Binder design against a nitroreductase family protein from Oceanispirochaeta

Target sequence: MKFNQLVEMTRSCRRFDQKDLPQDFLDSLIEIARICPSARNSQPLKYITIDDQDFMSRLFPNLLWAGALKNWDGPETNERPKAYIAMILDKSISGNAAWDSGIVAQTLQLYAMEQGIGSCILGSFDKKKITELLELDDKHEIQFLIAFGYPLEKRVIVDVKEESDVKYYRDDNEVHYVPKRSVQSLLLRKI

Starting binder sequence: QSKLAEYFGQTIEELAEELEERVRTKPRYREMFEEQLSDGFTLDEILSGDDDNDDAPSAFFIDFE

Folding the sequences together gives this model.
Amino acid sequence: MKFNQLVEMTRSCRRFDQKDLPQDFLDSLIEIARICPSARNSQPLKYITIDDQDFMSRLFPNLLWAGALKNWDGPETNERPKAYIAMILDKSISGNAAWDSGIVAQTLQLYAMEQGIGSCILGSFDKKKITELLELDDKHEIQFLIAFGYPLEKRVIVDVKEESDVKYYRDDNEVHYVPKRSVQSLLLRKI
Amino acid sequence: QSKLAEYFGQTIEELAEELEERVRTKPRYREMFEEQLSDGFTLDEILSGDDDNDDAPSAFFIDFE
């Protein structure tokens, strides 16, 4: 698979097949995360891998899905993620990991999609409930969850119709469309 | 201005209006805020308090595509 094709396929996936993930998939995510670039090489992120079904059932009600989709409230029980990773800031190392969180999250999504595994970065959740559920102490702060599973939905990049109209949407066949700004609008100038 | 409002280039009021629509139309959004709304908090107040309050949900508008 060419890398640009991999990037194109790596769209947020929110409906998942219930097929089991590879046995060492979650461990391999940590190996990939370990070698990602980090600001000042400080490596302030820590991880919790989650694939226990009972735990995931308690986790799910605290998550918000696809805010721009007016008539869809997240995956049904038989379409829910097969695993998660929680990205945790260790505040004893750094007070902020915004750049690192983005670098690692995108790298993990690309790594998963290379194996045909879909993913979704979840930044909208009940932080208090998640902190309690994960038993995080004061030096540990949740940044993102990333959901994983084999995709049950088709996702397609499209050109924006109006420059300001960047919200994702679905059609009557449940195809998920992701508008992207034109190269012309992104490229300020060539020097 | 909160970090969330600065990130989106919108006011807290504008974000609260968007969140109100989601709460009105999406059961999981409604359920997430039900306790705070029943206690008399407005969505503006909930969004404004997220920077320094462990009782508030995290950022509610963070999606990636």

All structures and binding effects described here are predicted by computation, and none is an experimental measurement.

Variant 1. The parent, meaning the best design so far, is initially the starting binder. Its D55 forms a salt bridge with target K128, and its F64 rests against target I121 and F144. What does D55S+F64S do? Prediction: Computed binding goes down, so the parent stays. S55 hydrogen-bonds to target E141, and S64 to target S12 and R14. These polar links probably cannot replace the hydrophobic contact of a phenylalanine ring, though the salt bridge is also gone.

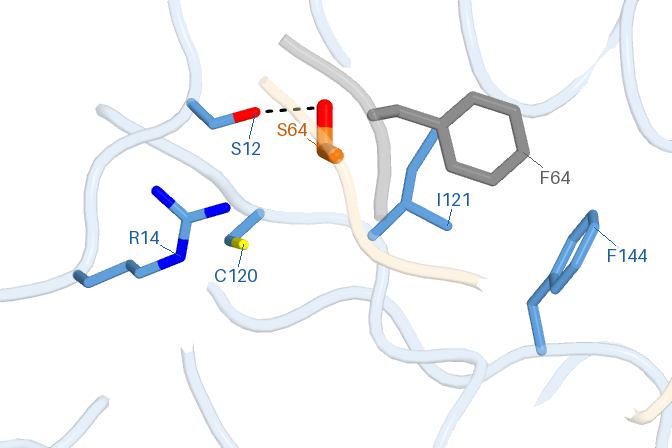
F64S near target S12, R14, I121 and F144, with the old side chain gray, the new one orange and target residues blue. Each close-up shows one of several predicted models, with close polar atoms joined by dashes; some don't hold up in repeat predictions, and the text doesn't count them.

Variant 2. Binder D55 pairs with target K128, while binder S58 lies against target F125 and K127, with a backbone hydrogen bond to F125. How does D55N+S58P fare? Prediction: Computed binding holds about level, and neither change is kept. N55 has no lasting partner, and P58, which lacks a backbone NH, leans on target D126 instead. The salt bridge at position 55 appears dispensable.

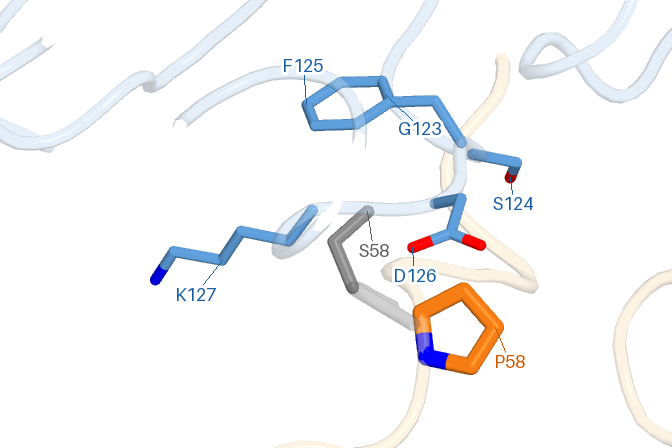
S58P beside target residues G123 through K127.

Variant 3. Neither E35, in the binder's third helix, nor D52, in the loop after it, touches the target consistently. What follows from E35R+D52S? Prediction: Predicted binding is much stronger, and this becomes the parent. R35 forms a salt bridge with target D126 and hydrogen-bonds to target N62 and the P61 backbone. S52 stays uninvolved, while binder D54 pairs with target K91 and binder D55 leaves target K128. Placing a positive charge near D126 is a plausible explanation, but neither change is tested alone.

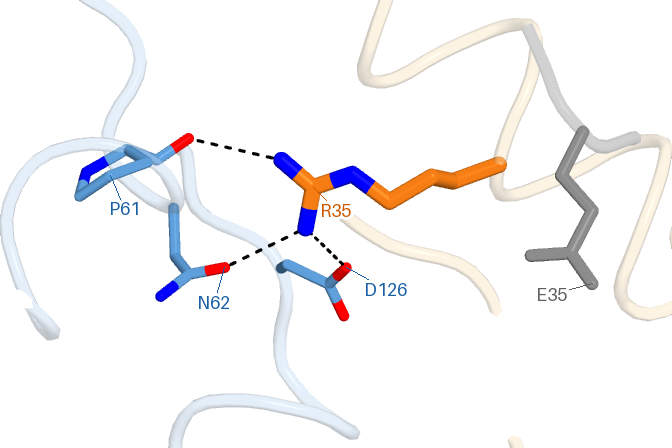
E35R with target P61, N62 and D126.

Variant 4. Binder R28 sits against target F60 and D73, hydrogen-bonding to D73, while binder F64 covers target I121 and F144. What is the effect of R28F+F64Q? Prediction: Computed binding goes down sharply, and the parent is retained. F28 keeps the same neighbors but loses the side-chain hydrogen bond. Q64 still reaches target I121, but not F144. Together with variant 1, this suggests the patch favors an aromatic ring at position 64, although R28F may share the cost.

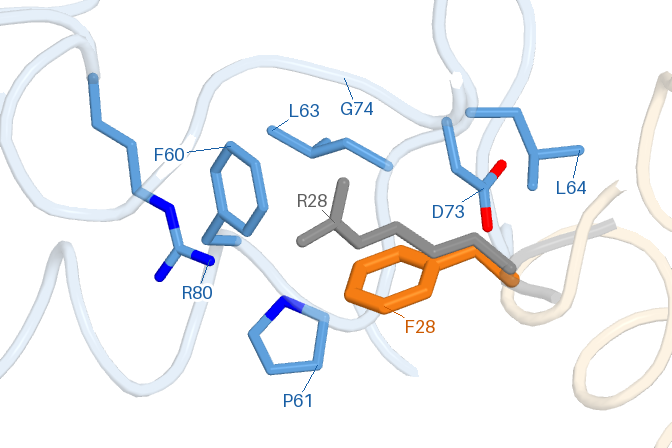
R28F among target F60, P61, L64, D73 and R80.

Variant 5. Binder R28 contacts target F60 and D73, and binder D63 hydrogen-bonds to target Y168 and the G67 backbone. Where does R28Q+D63W lead? Prediction: Predicted binding is weaker, so both changes are dropped. Q28 holds on to target D73 but leaves F60. W63 lies against target G67 and Y168 without bonding to either, so bulk may be a poor substitute for the aspartate's polar links.

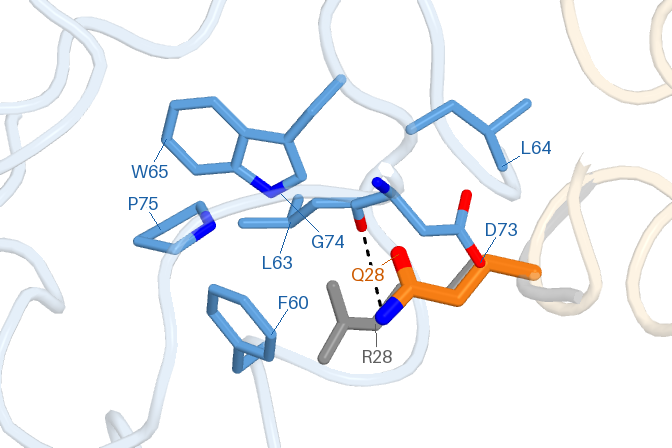
R28Q near target F60, L64, W65 and D73.

Variant 6. In the binder's terminal loop, F60 touches target L64, and the backbone of F61 hydrogen-bonds to target S124. How does the pair respond to F60Y+F61L? Prediction: Computed binding goes down, leaving the parent in place. Y60 keeps the L64 contact and takes over the bond to S124, which L61 only grazes. Binder D54 loses its salt bridge with target K91, and binder D51 approaches the like-charged target E141. The loop may be settling less favorably.

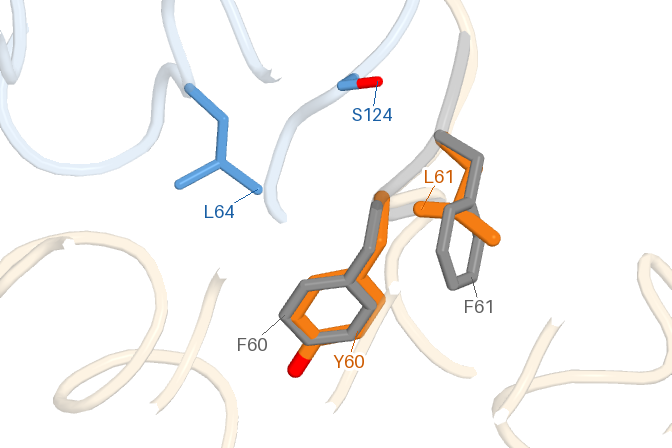
F60Y+F61L beside target L64 and S124.

Variant 7. Binder M32, in the third helix, nestles among target N62, L64, F125 and D126, and binder D54 pairs with target K91. What comes of M32I+D54N? Prediction: Computed binding goes up, and both changes enter the parent. I32 keeps those neighbors except F125. N54 trades the salt bridge for contact with target T131 and E141 and hydrogen bonds to the backbone of target D137 and H140. Binder R28 also shifts toward target P61 and L64. A neutral amide may suit this acidic stretch better than aspartate, though either change could be responsible.

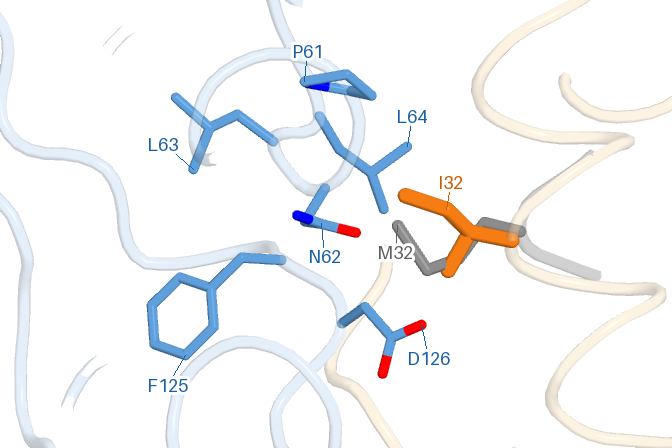
M32I with target N62, L64, F125 and D126.

Variant 8. Binder P27 touches target D73, while binder R28 now lies along target P61 and L64 and hydrogen-bonds to P61 and D73. What happens with P27K+R28Q? Prediction: Predicted binding is essentially unchanged, and the parent stands. Q28 preserves the contacts with P61 and L64, and the K27 backbone takes over the bond to D73. Arginine therefore seems replaceable in this setting, which points toward D63W as the liability in variant 5, although the parent there differs.

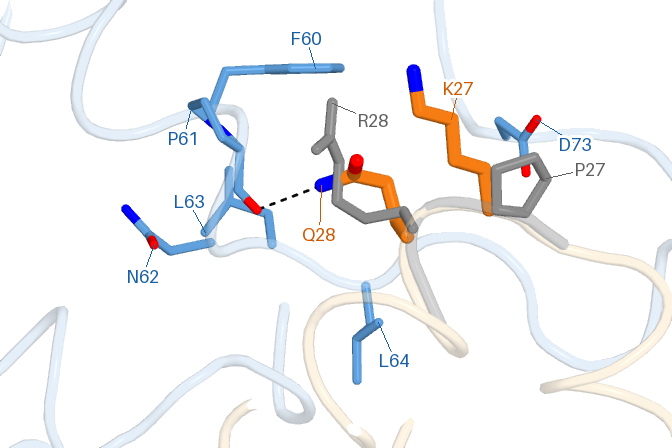
P27K+R28Q near target P61, L64 and D73.

Variant 9. The backbone of binder A59 hydrogen-bonds to target S124 and F125. The binder's terminal E65 pairs with target R14, hydrogen-bonds to target H176 and touches target Y168 and V178. What does A59G+E65L bring? Prediction: Predicted binding is weaker, and the variant is set aside. G59 keeps only the F125 link. L65 contacts Y168, H176 and V178, but its side chain cannot form polar bonds. That loss, or the extra flexibility of glycine, could account for the decline.

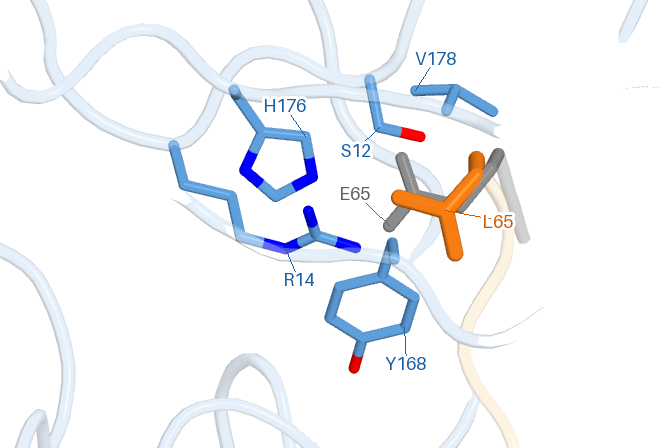
E65L among target R14, Y168, H176 and V178.

Variant 10. Binder N54 contacts target T131 and E141 and bonds to the backbone of target D137 and H140, while binder A56 just brushes target K127. How does N54Y+A56W compare? Prediction: Computed binding goes down, so the parent continues. W56 reaches target K128, but Y54 makes only glancing contacts, and binder S52, N53 and S58 lose hydrogen bonds. The large rings probably disturb a loop that fits through small polar residues.

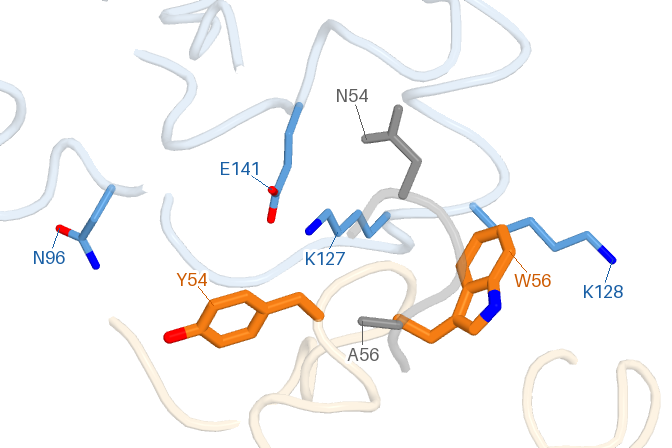
N54Y+A56W near target N96, K127, K128 and E141, with the old binder overlaid on the new pose.

Variant 11. Binder I62 lies against target G123 and bonds through its backbone to target S124, while binder E65 engages target R14 and H176. What results from I62L+E65V? Prediction: Predicted binding is weaker, and neither change carries forward. L62 stays by G123 with less bonding to S124. V65 touches target Y168 and V178 and makes a backbone bond to target S12, but loses R14 and H176. As in variant 9, a purely nonpolar side chain may suit this site poorly.

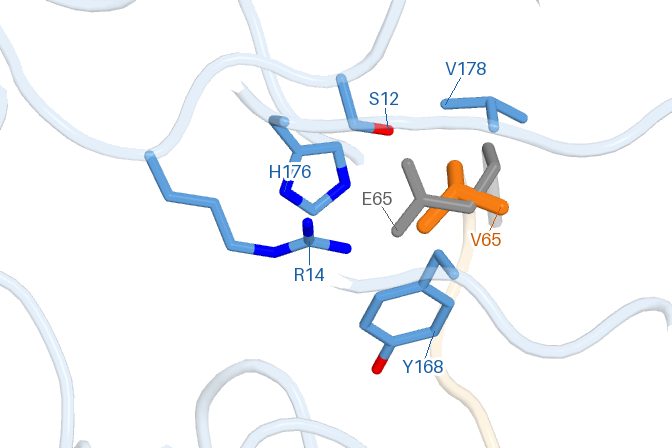
E65V with target S12, R14, Y168, H176 and V178.

Variant 12. Binder E18, in the second helix, skims target K167, and binder Q36, in the third, skims target D126. What does E18L+Q36W do? Prediction: Computed binding goes down, and the parent is kept. L18 finds no regular partner, while W36 rests on D126 and hydrogen-bonds to it. Binder N54, S58 and I62 each lose a contact, so the added ring may come at the loop's expense, though the contacts give no clear cause.

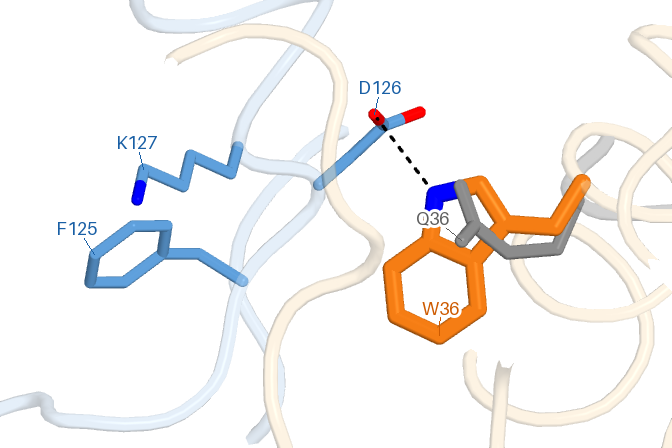
Q36W beside target F125, D126 and K127.

Variant 13. Binder A59 bonds to target S124 and F125, and binder E65 sits among target R14, Y168, H176 and V178. How does A59L+E65Y fare? Prediction: Predicted binding stays about the same, so the parent remains. L59 retains the S124 bond. Y65 lies against R14, Y168 and H176 and hydrogen-bonds to Y168, which binder D63 releases. A ring with a polar tip apparently can stand in for the salt bridge.

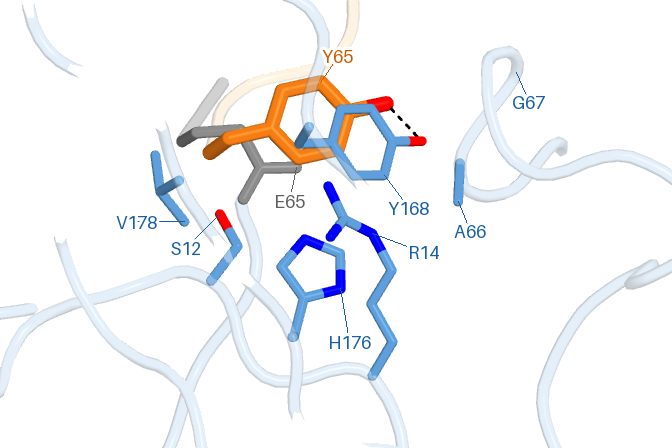
E65Y near target R14, Y168 and H176.

Variant 14. The backbone of binder N53 hydrogen-bonds to target K127, and binder E65 pairs with target R14. What is the effect of N53G+E65D? Prediction: Computed binding shows no clear shift, and the changes are not adopted. G53 keeps its bond and adds another to target E141. The shorter D65 forms salt bridges with target R11 and K180 instead. This basic region seems to offer an acid alternative partners.

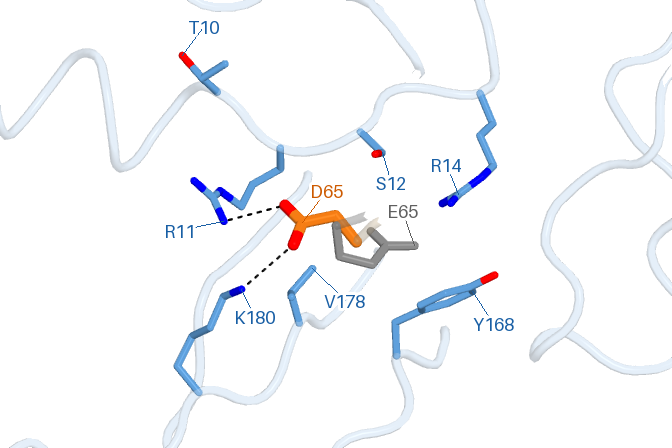
E65D among target R11, S12, R14, V178 and K180.

Variant 15. Binder D51 lightly touches target K127 and E141, and binder S58 hydrogen-bonds to the backbone of target F125 and K127. What follows from D51Q+S58P? Prediction: Predicted binding is weaker, and the parent stays. Q51 gains a backbone bond to K127, but P58 rests on target F125 and D126 without the serine's bonds. Binder D39 also loses its salt bridge with target K128. Since variant 2 tolerates S58P, the cost may depend on this parent's loop arrangement or on D51Q.

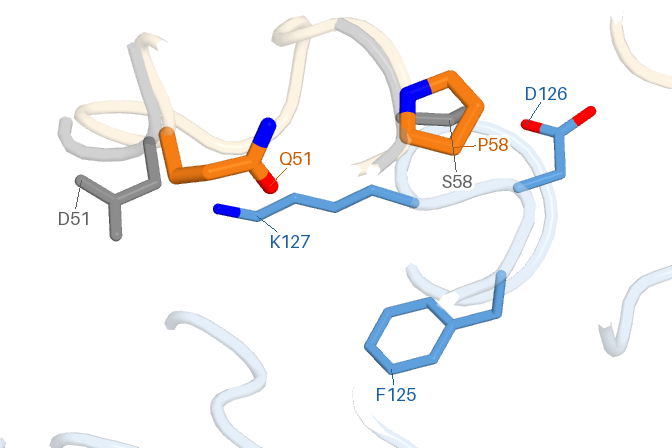
D51Q+S58P near target F125, D126 and K127.

The best design overall is variant 7, carrying M32I+E35R+D52S+D54N. Its predicted binding is much stronger than that of the starting binder, and its interface is modelled with confidence.

Final binder sequence: QSKLAEYFGQTIEELAEELEERVRTKPRYREIFERQLSDGFTLDEILSGDDSNNDAPSAFFIDFE

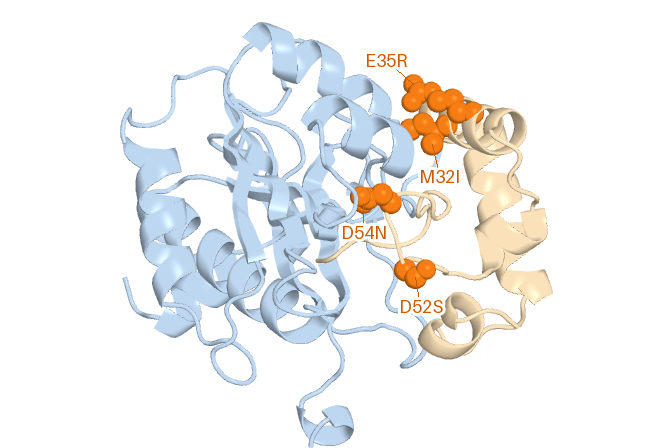
The final complex, with the target pale blue, the binder pale orange and the side chains that differ from the start as orange spheres.

The predictions favor a binder whose helices meet the target from P61 to D73 and whose terminal loop follows the target's G123 to K127, largely through backbone hydrogen bonds. On the helical side, they favor arginine at binder position 35 facing target D126, isoleucine at 32 against target L64, and arginine or glutamine at 28. Binder E21 and K26, never varied, hold target K70 and the nearby backbone.

In the loop, they favor a small neutral amide at binder position 54, an aspartate at 63 bonding to target Y168, and phenylalanine at 64 over target I121 and F144. Position 65 accepts glutamate, aspartate or tyrosine, all capable of polar bonds.

The predictions argue against small or polar replacements for binder F64, purely nonpolar side chains at 65, and bulky rings at 36, 54, 56 or 63, and they support keeping binder F60 and F61. Because every variant combines changes, each preference at a single position remains an inference.